Researcher: The target is a Trm112 family protein from Myxococcia.

Target sequence: MALEPFLLDLLVCPETRLPLRVADDVLVQRMNAAIDKEKLKDRRGQTLAPKLQTALVRADGVVAYPVWDDVPRLLVDAGILLEQLS

Starting minibinder: HVNFEGLSKKEAVKAVSKVLLENFGKLGDPRLIKFIKQVKERASKASSLKEAVKILFTAAIILQAASPLMPDFDKSEEFQALERLWEKVKKQ

The predicted pose of the binder on its target:
């Protein structure tokens, strides 16, 4: 999946408006491993499925937003607290 | 109820771009107006309805996230209609 370059100008967190960036492959693999174990939840408390295509990570590394079908899910409650991976 | 289902690609691009401009164009931020115009142009050039709707829905999500003055757009009938359209066409 490729986000069109002009979309990058407005990619911010819906909660804080801090910038988002595309997660590196290692982070996506760690998130998807947790999804396979049914151990990764969004802030709604919903256990995530299916595996992520990719994710958009907030600049402070605290939260990521899932991308499925080339569509980023930029809602506060769809956020994934990355502390779950620690 | 707002409904975008059954529209051609051209009709969907026109109808959804109008909704985005009406909601976000009045906020006084020229970056948003420029973005919506780019979205309309790119969606018009999409090879299929599915690709056009993907562009339009992604744009709506990005605009909502970037616009603190529109905190409830994701709950609007327009956004929900666009979401239903995306859910329908992504299976095609």
């Amino acid at each position: 999946m490729a986000l069109e370059p002009f979309l990058l100008d407005l990619l911010v967190c819906p909660e804080t408006r801090l910038p988002l960036r595309v997660a590196d492959d290692v982070l996506v693999q760690r998130m998807n491993a947790a999804i396979d174990k049914e151990k990764l939840k969004d802030r709604r408390g919903q256990t995530l499925a299916p595996k992520l295509q990719t994710a958009l990570v907030r600049a402070d590394g605290v939260v990521a937003y899932p991308v499925w079908d080339d569509v980023p899910r930029l809602l506060v409650d769809a956020g994934i607290l990355l502390e779950q991976l620690s | 109820h707002v409904n975008f289902e059954g529209l051609s690609k051209k009709e969907a691009v026109k109808a959804v771009s109008k909704v985005l401009l009406e909601n976000f164009g009045k906020l006084g931020d020229p970056r948003l107006i420029k973005f919506i115009k780019q979205v309309k142009e790119r969606a018009s050039k999409a090879s299929s309805l599915k690709e056009a709707v993907k562009i339009l829905f992604t744009a709506a999500i990005i605009l909502q996230a970037a616009s603190p003055l529109m905190p409830d757009f994701d709950k609007s009938e327009e956004f929900q209609a666009l979401e239903r359209l995306w859910e329908k066409v992504k299976k095609q």

Modeller: Every structure and change in binding here is predicted, not measured.

Researcher: Would F to W at position 35, with R to D at 42, hurt how the binder sticks?

Modeller: Yes, it's predicted to hurt badly. In helix 2, binder F35 packs against target F6, L7 and L10, while W35 touches M1 and L7 in a shifted pose. Binder D42 gives up the salt bridge to target E4. Either edit could be responsible, and the starting design remains the parent.

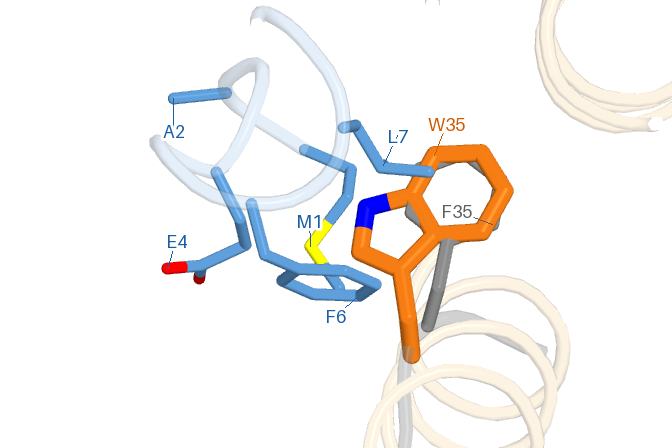
F to W at 35 near target F6 and L7, with the old binder overlaid on the new pose; old side chains are gray, new orange and target residues blue. Each close-up shows one of several predicted models, with close polar atoms joined by dashes; the text follows the consensus of the predictions, so the two can differ.

Researcher: What would you expect from A to V at position 12 and D to H at 74?

Modeller: Probably stronger binding, so this becomes the parent. Binder position 12 has no steady target contact either way, and loop residue H74 lies against target L75, as D74 did. Removing a negative charge beside leucine may help, but the contacts don't settle it.

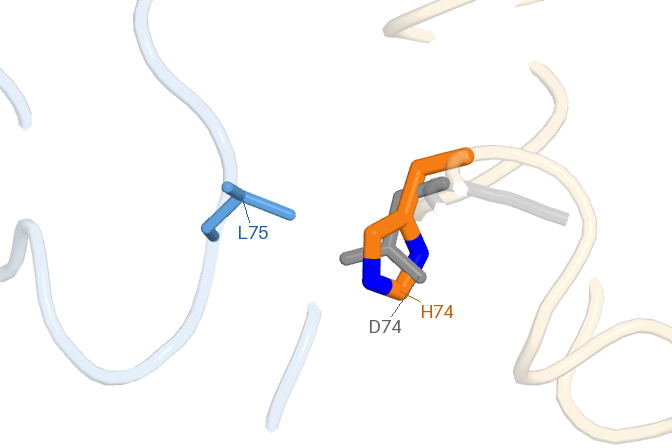
D to H at 74, with target L75.

Researcher: Should I prioritize V to L at position 39 with W to F at 86?

Modeller: No, predicted binding falls, and the parent stays. Binder L39 still meets target F6, and F86, in helix 4, still meets target D69 and V71. Unchanged partners leave the cause unclear, though leucine may crowd, or the smaller ring cover less.

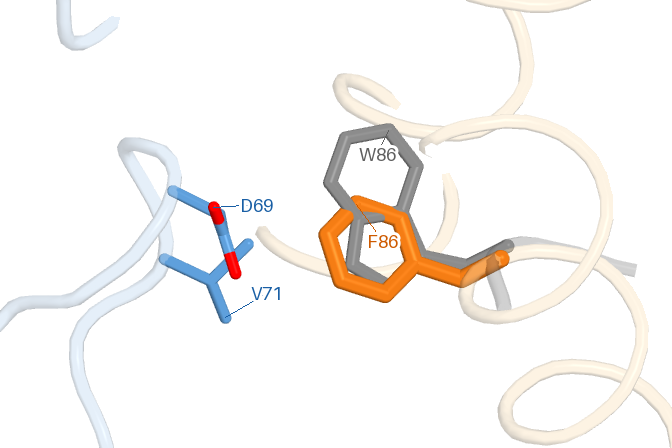
W to F at 86, with target D69 and V71.

Researcher: Would T to W at position 58, with H to E at 74, hurt?

Modeller: Yes, it's predicted to, so neither is kept. In helix 3, binder T58 sits against target L7 and P72. Tryptophan, perhaps too large there, reaches target V71, R73 and L75 instead as the pose shifts. Binder E74 has no steady contact.

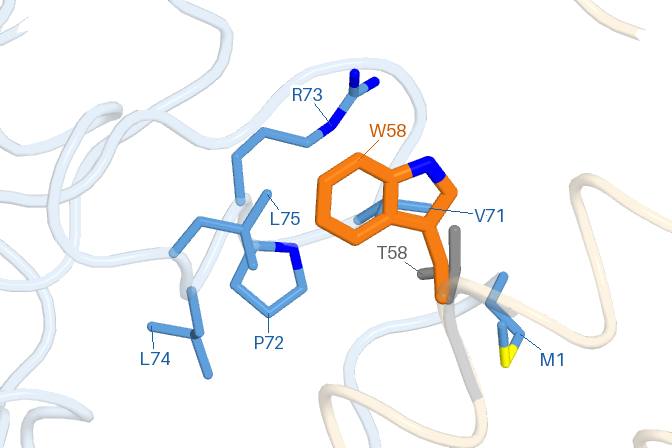
T to W at 58 near target V71, P72, R73 and L75, with the old binder overlaid on the new pose.

Researcher: What should R to K at position 31 and P to A at 68 do?

Modeller: Probably nothing, and the parent stands. Binder R31 only grazes target L10, and K31 makes no lasting contact. Alanine loosens the binder loop's hold on target R17. Both contacts seem peripheral.

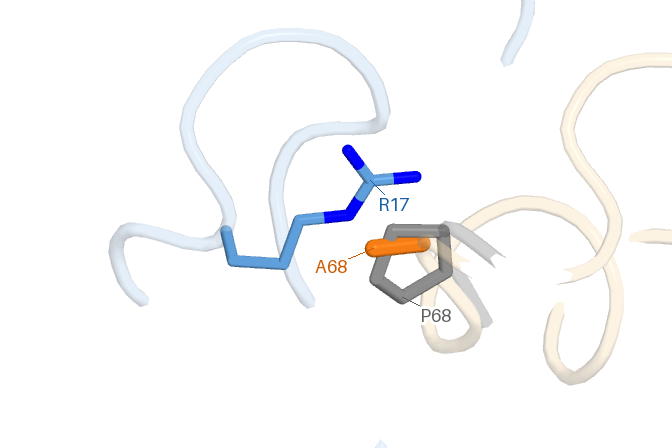
P to A at 68, with target R17.

Researcher: Is I to D at position 61, with I to V at 62, worth prioritizing?

Modeller: Not particularly; predicted binding is about level, so the parent stays. Binder D61 retains the contact with target L74, hydrogen-bonds to its backbone and forms a salt bridge with target R73. Binder V62 keeps target L10 but loses L7 and L11. Polar gains may offset lost hydrophobic packing.

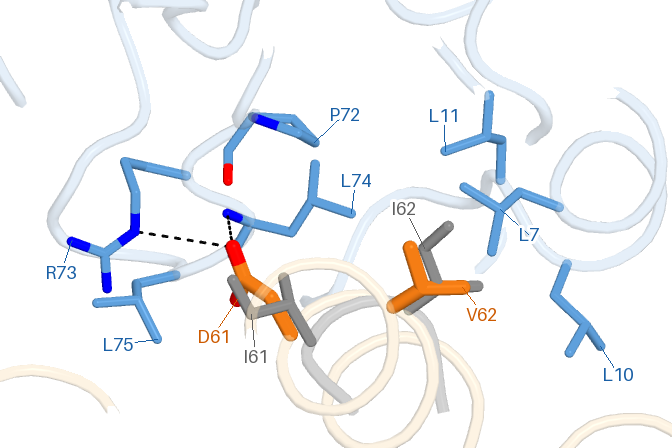
I to D at 61 and I to V at 62, with target L7, L10, L11, R73 and L74.

Researcher: Would F to W at position 57 and A to E at 65 hurt?

Modeller: Yes, severely in the prediction, and both are dropped. Binder F57 rests on target V71, while A65 nestles against target P14 and L74. The edited binder has no reliable placement, so I can only suspect that glutamate is too large and charged for alanine's spot.

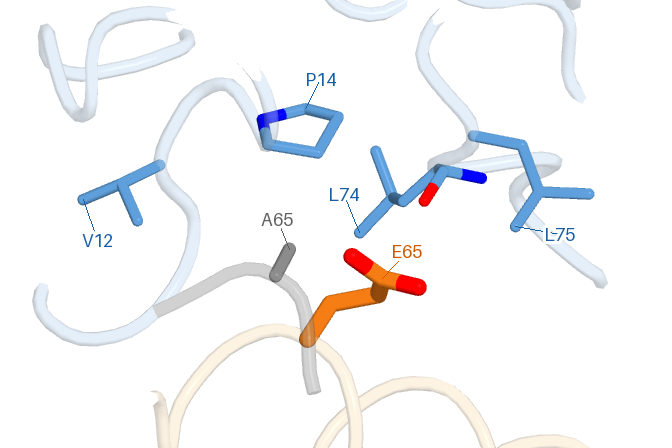
A to E at 65, with target P14 and L74.

Researcher: What do you expect from Q to K at position 38 and V to A at 39?

Modeller: Probably stronger binding, making this the parent. Both binder positions still touch target F6, and binder I55 now joins them. The smaller alanine may let that ring settle between helices 2 and 3, though neither edit is isolated.

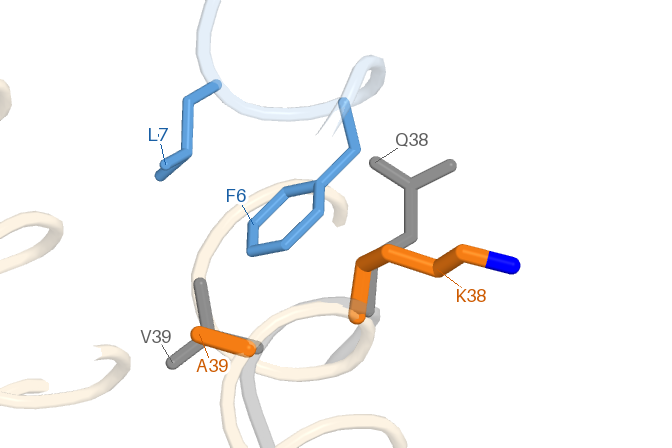
Q to K at 38 and V to A at 39, with target F6 and L7.

Researcher: Should I prioritize K to R at position 38 with H to M at 74?

Modeller: No, predicted binding falls sharply, so we keep the parent. Binder R38 trades target F6 for a salt bridge with E4, and binder M74 adds target P14 to L75. The pose shifts, and helix 2 loses packing on target F6 and L10, which may outweigh those gains.

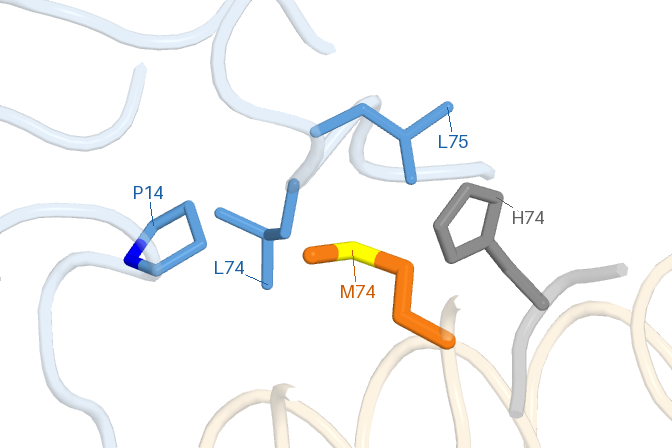
H to M at 74, with target P14, L74 and L75.

Researcher: Would L to K at position 63, with A to V at 66, hurt?

Modeller: Yes, the predicted loss is large, and neither is kept. Binder L63 brushes target L10, a touch lysine loses, while V66 remains as marginal as alanine. Elsewhere, binder R42 and I55 leave target F6, and binder L32 leaves L10. The damage may be indirect, through how the binder's helices sit.

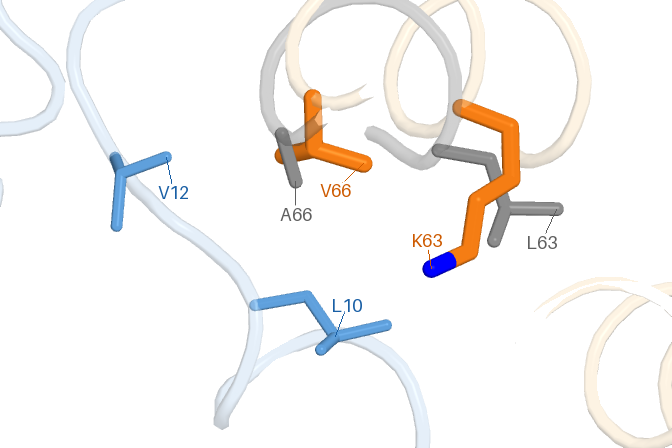
L to K at 63 and A to V at 66, with target L10 and V12.

Researcher: What would F to L at position 57 and T to I at 58 do?

Modeller: Probably strengthen binding, and this becomes the parent. Binder L57 covers target V71 as phenylalanine did. Binder I58 keeps target L7 and P72 and adds L3. Replacing a hydroxyl with hydrocarbon plausibly suits these nonpolar neighbours, although leucine may contribute too.

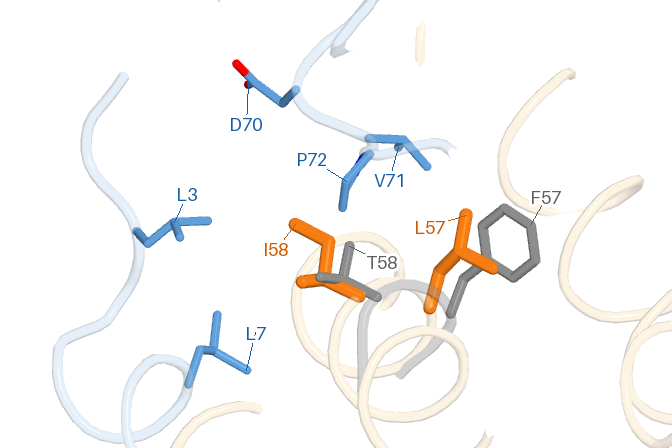
F to L at 57 and T to I at 58, with target L3, L7, V71 and P72.

Researcher: Should I prioritize I to T at position 58 with A to P at 66?

Modeller: No, predicted binding drops steeply, so the parent holds. Binder T58 loses target L3. Binder P66 presses on target V12, where alanine made light contact, and its neighbour A65 leaves target L74. Proline may distort the helix end, so the reversal at 58 can't take all the blame.

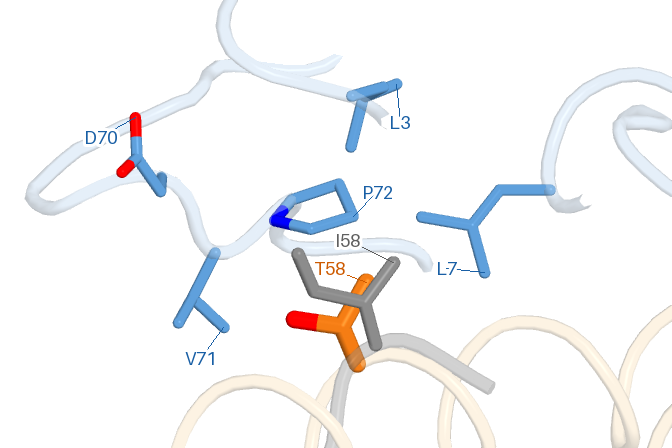
I to T at 58, with target L3, L7 and P72.

Researcher: Would K to Q at position 38, with R to E at 42, hurt?

Modeller: No, likely no real effect, and the parent stays. Both binder positions keep target F6, though I55 loses it. Binder E42 replaces the salt bridge to target E4 with a nearby like charge, so that bridge seems dispensable.

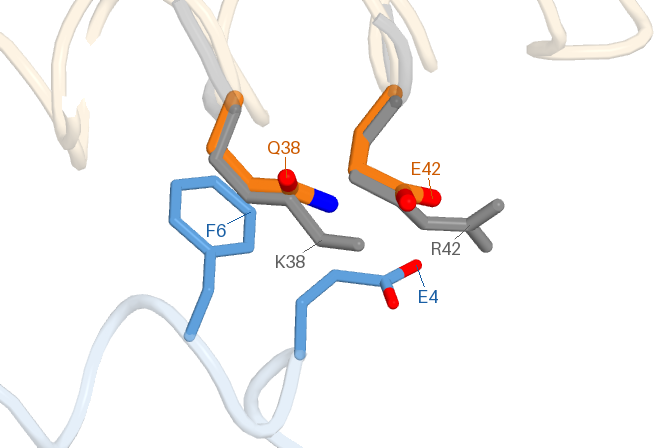
K to Q at 38 and R to E at 42, with target E4 and F6.

Researcher: What do you expect from H to I at position 74 and K to Y at 90?

Modeller: Probably much weaker binding, so both are discarded. The binder docks differently, with I74 against target V12, P14 and L74 rather than L75. Binder Y90 touches target D69 and R73 but cannot make lysine's salt bridge to D69. Either edit could drive the move.

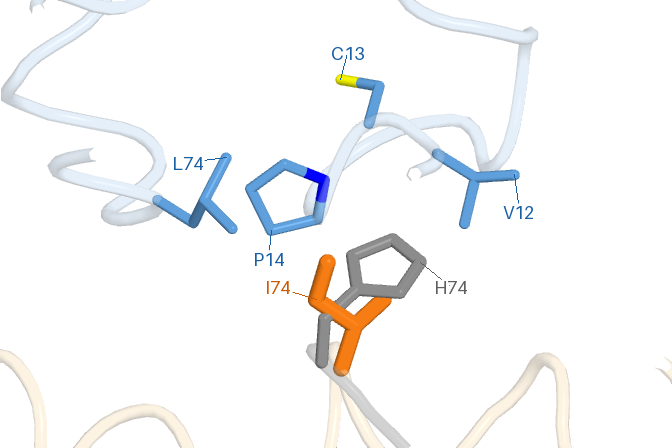
H to I at 74 near target V12, P14 and L74, with the old binder overlaid on the new pose.

Researcher: Should I prioritize W to N at position 86 with K to V at 90?

Modeller: No, predicted binding falls, and the parent remains. Binder W86 covers target D69 and V71, and K90 pairs with D69. Neither shorter replacement keeps steady contact, which likely costs helix 4 its grip.

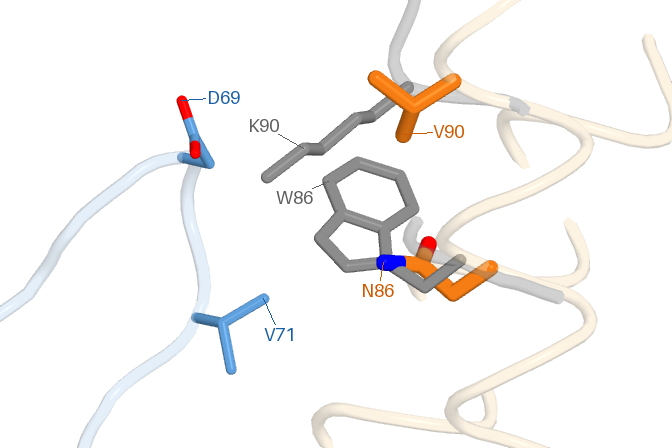
W to N at 86 and K to V at 90, with target D69 and V71.

Researcher: Would L to E at position 32 and A to E at 66 hurt?

Modeller: No, likely little change, so the parent stands. Binder E32 weakens the contact with target L10, but E66 packs against target L10 and V12 and takes over A65's backbone hydrogen bond to target R17. These may cancel.

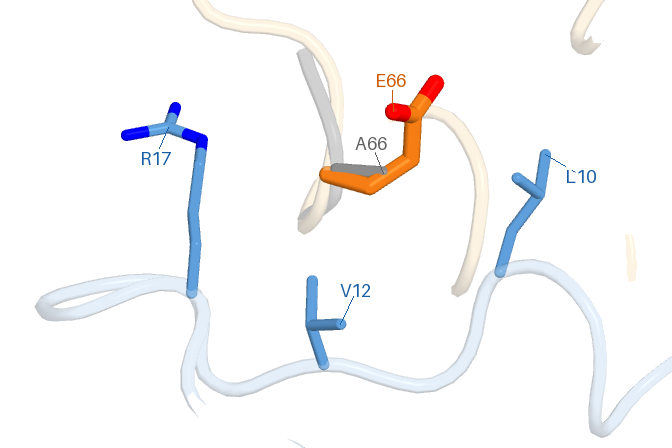
A to E at 66, with target L10, V12 and R17.

Researcher: What should I to M at position 61 and A to D at 65 do?

Modeller: Probably weaken binding greatly, and neither carries forward. Binder M61 only skims target L74, where isoleucine packed. Binder D65 keeps target P14 but loses L74 and the hydrogen bond to R17. As with glutamate, a charge at 65 seems ill suited to this nonpolar patch.

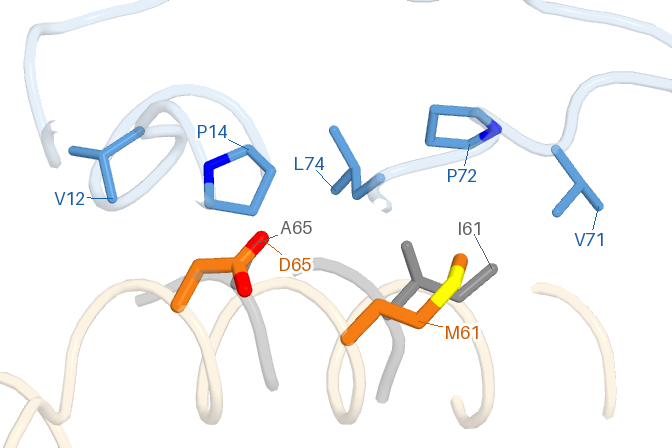
I to M at 61 and A to D at 65, with target P14 and L74.

Researcher: Should I prioritize A to Y at position 39 with K to R at 90?

Modeller: No, predicted binding falls, so the parent stays. Binder Y39 touches target F6 and adds L7, but binder R42 and I55 lose F6, suggesting crowding. Binder R90, although still positive, loses the salt bridge to target D69.

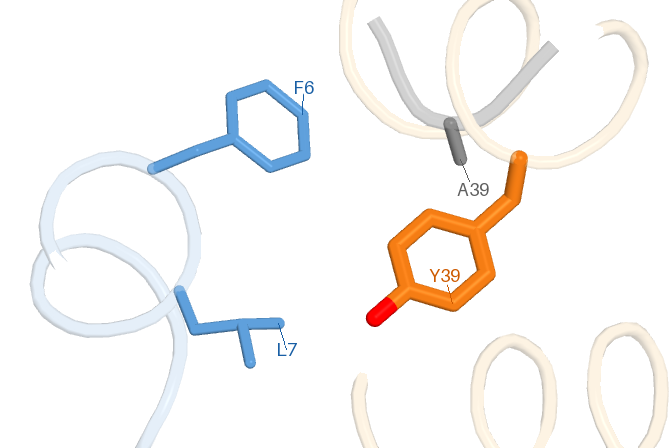
A to Y at 39, with target F6 and L7.

Researcher: Which design is best overall?

Modeller: The one carrying V12, K38, A39, L57, I58 and H74. It is predicted to bind far better than the start, with a confidently modelled interface.

Its sequence: HVNFEGLSKKEVVKAVSKVLLENFGKLGDPRLIKFIKKAKERASKASSLKEAVKILLIAAIILQAASPLMPDFHKSEEFQALERLWEKVKKQ

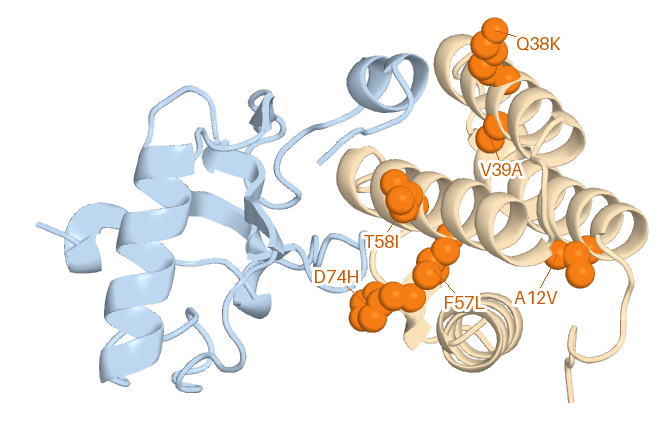
The final complex, with the target pale blue, the binder pale orange and side chains changed from the start as orange spheres.

Researcher: What does this target want from a binder?

Modeller: The predictions favor hydrophobic cover for target L3, F6, L7 and L10, supplied by binder F35, I58 and I62, with a small residue at 39 beside F6. Target V71, P72, L74 and P14 are met by binder L57, I58, I61 and a compact A65. At the edges, they favor binder H74 against target L75, and W86 and K90 at target D69. Charge seems more flexible at binder 42, 61 and 66.

Because the edits come in pairs, individual preferences are inferences. Still, the predictions argue against tryptophan at binder 35 or 58, bulk at 39, acids at 65, valine or proline at 66, and methionine or isoleucine at 74.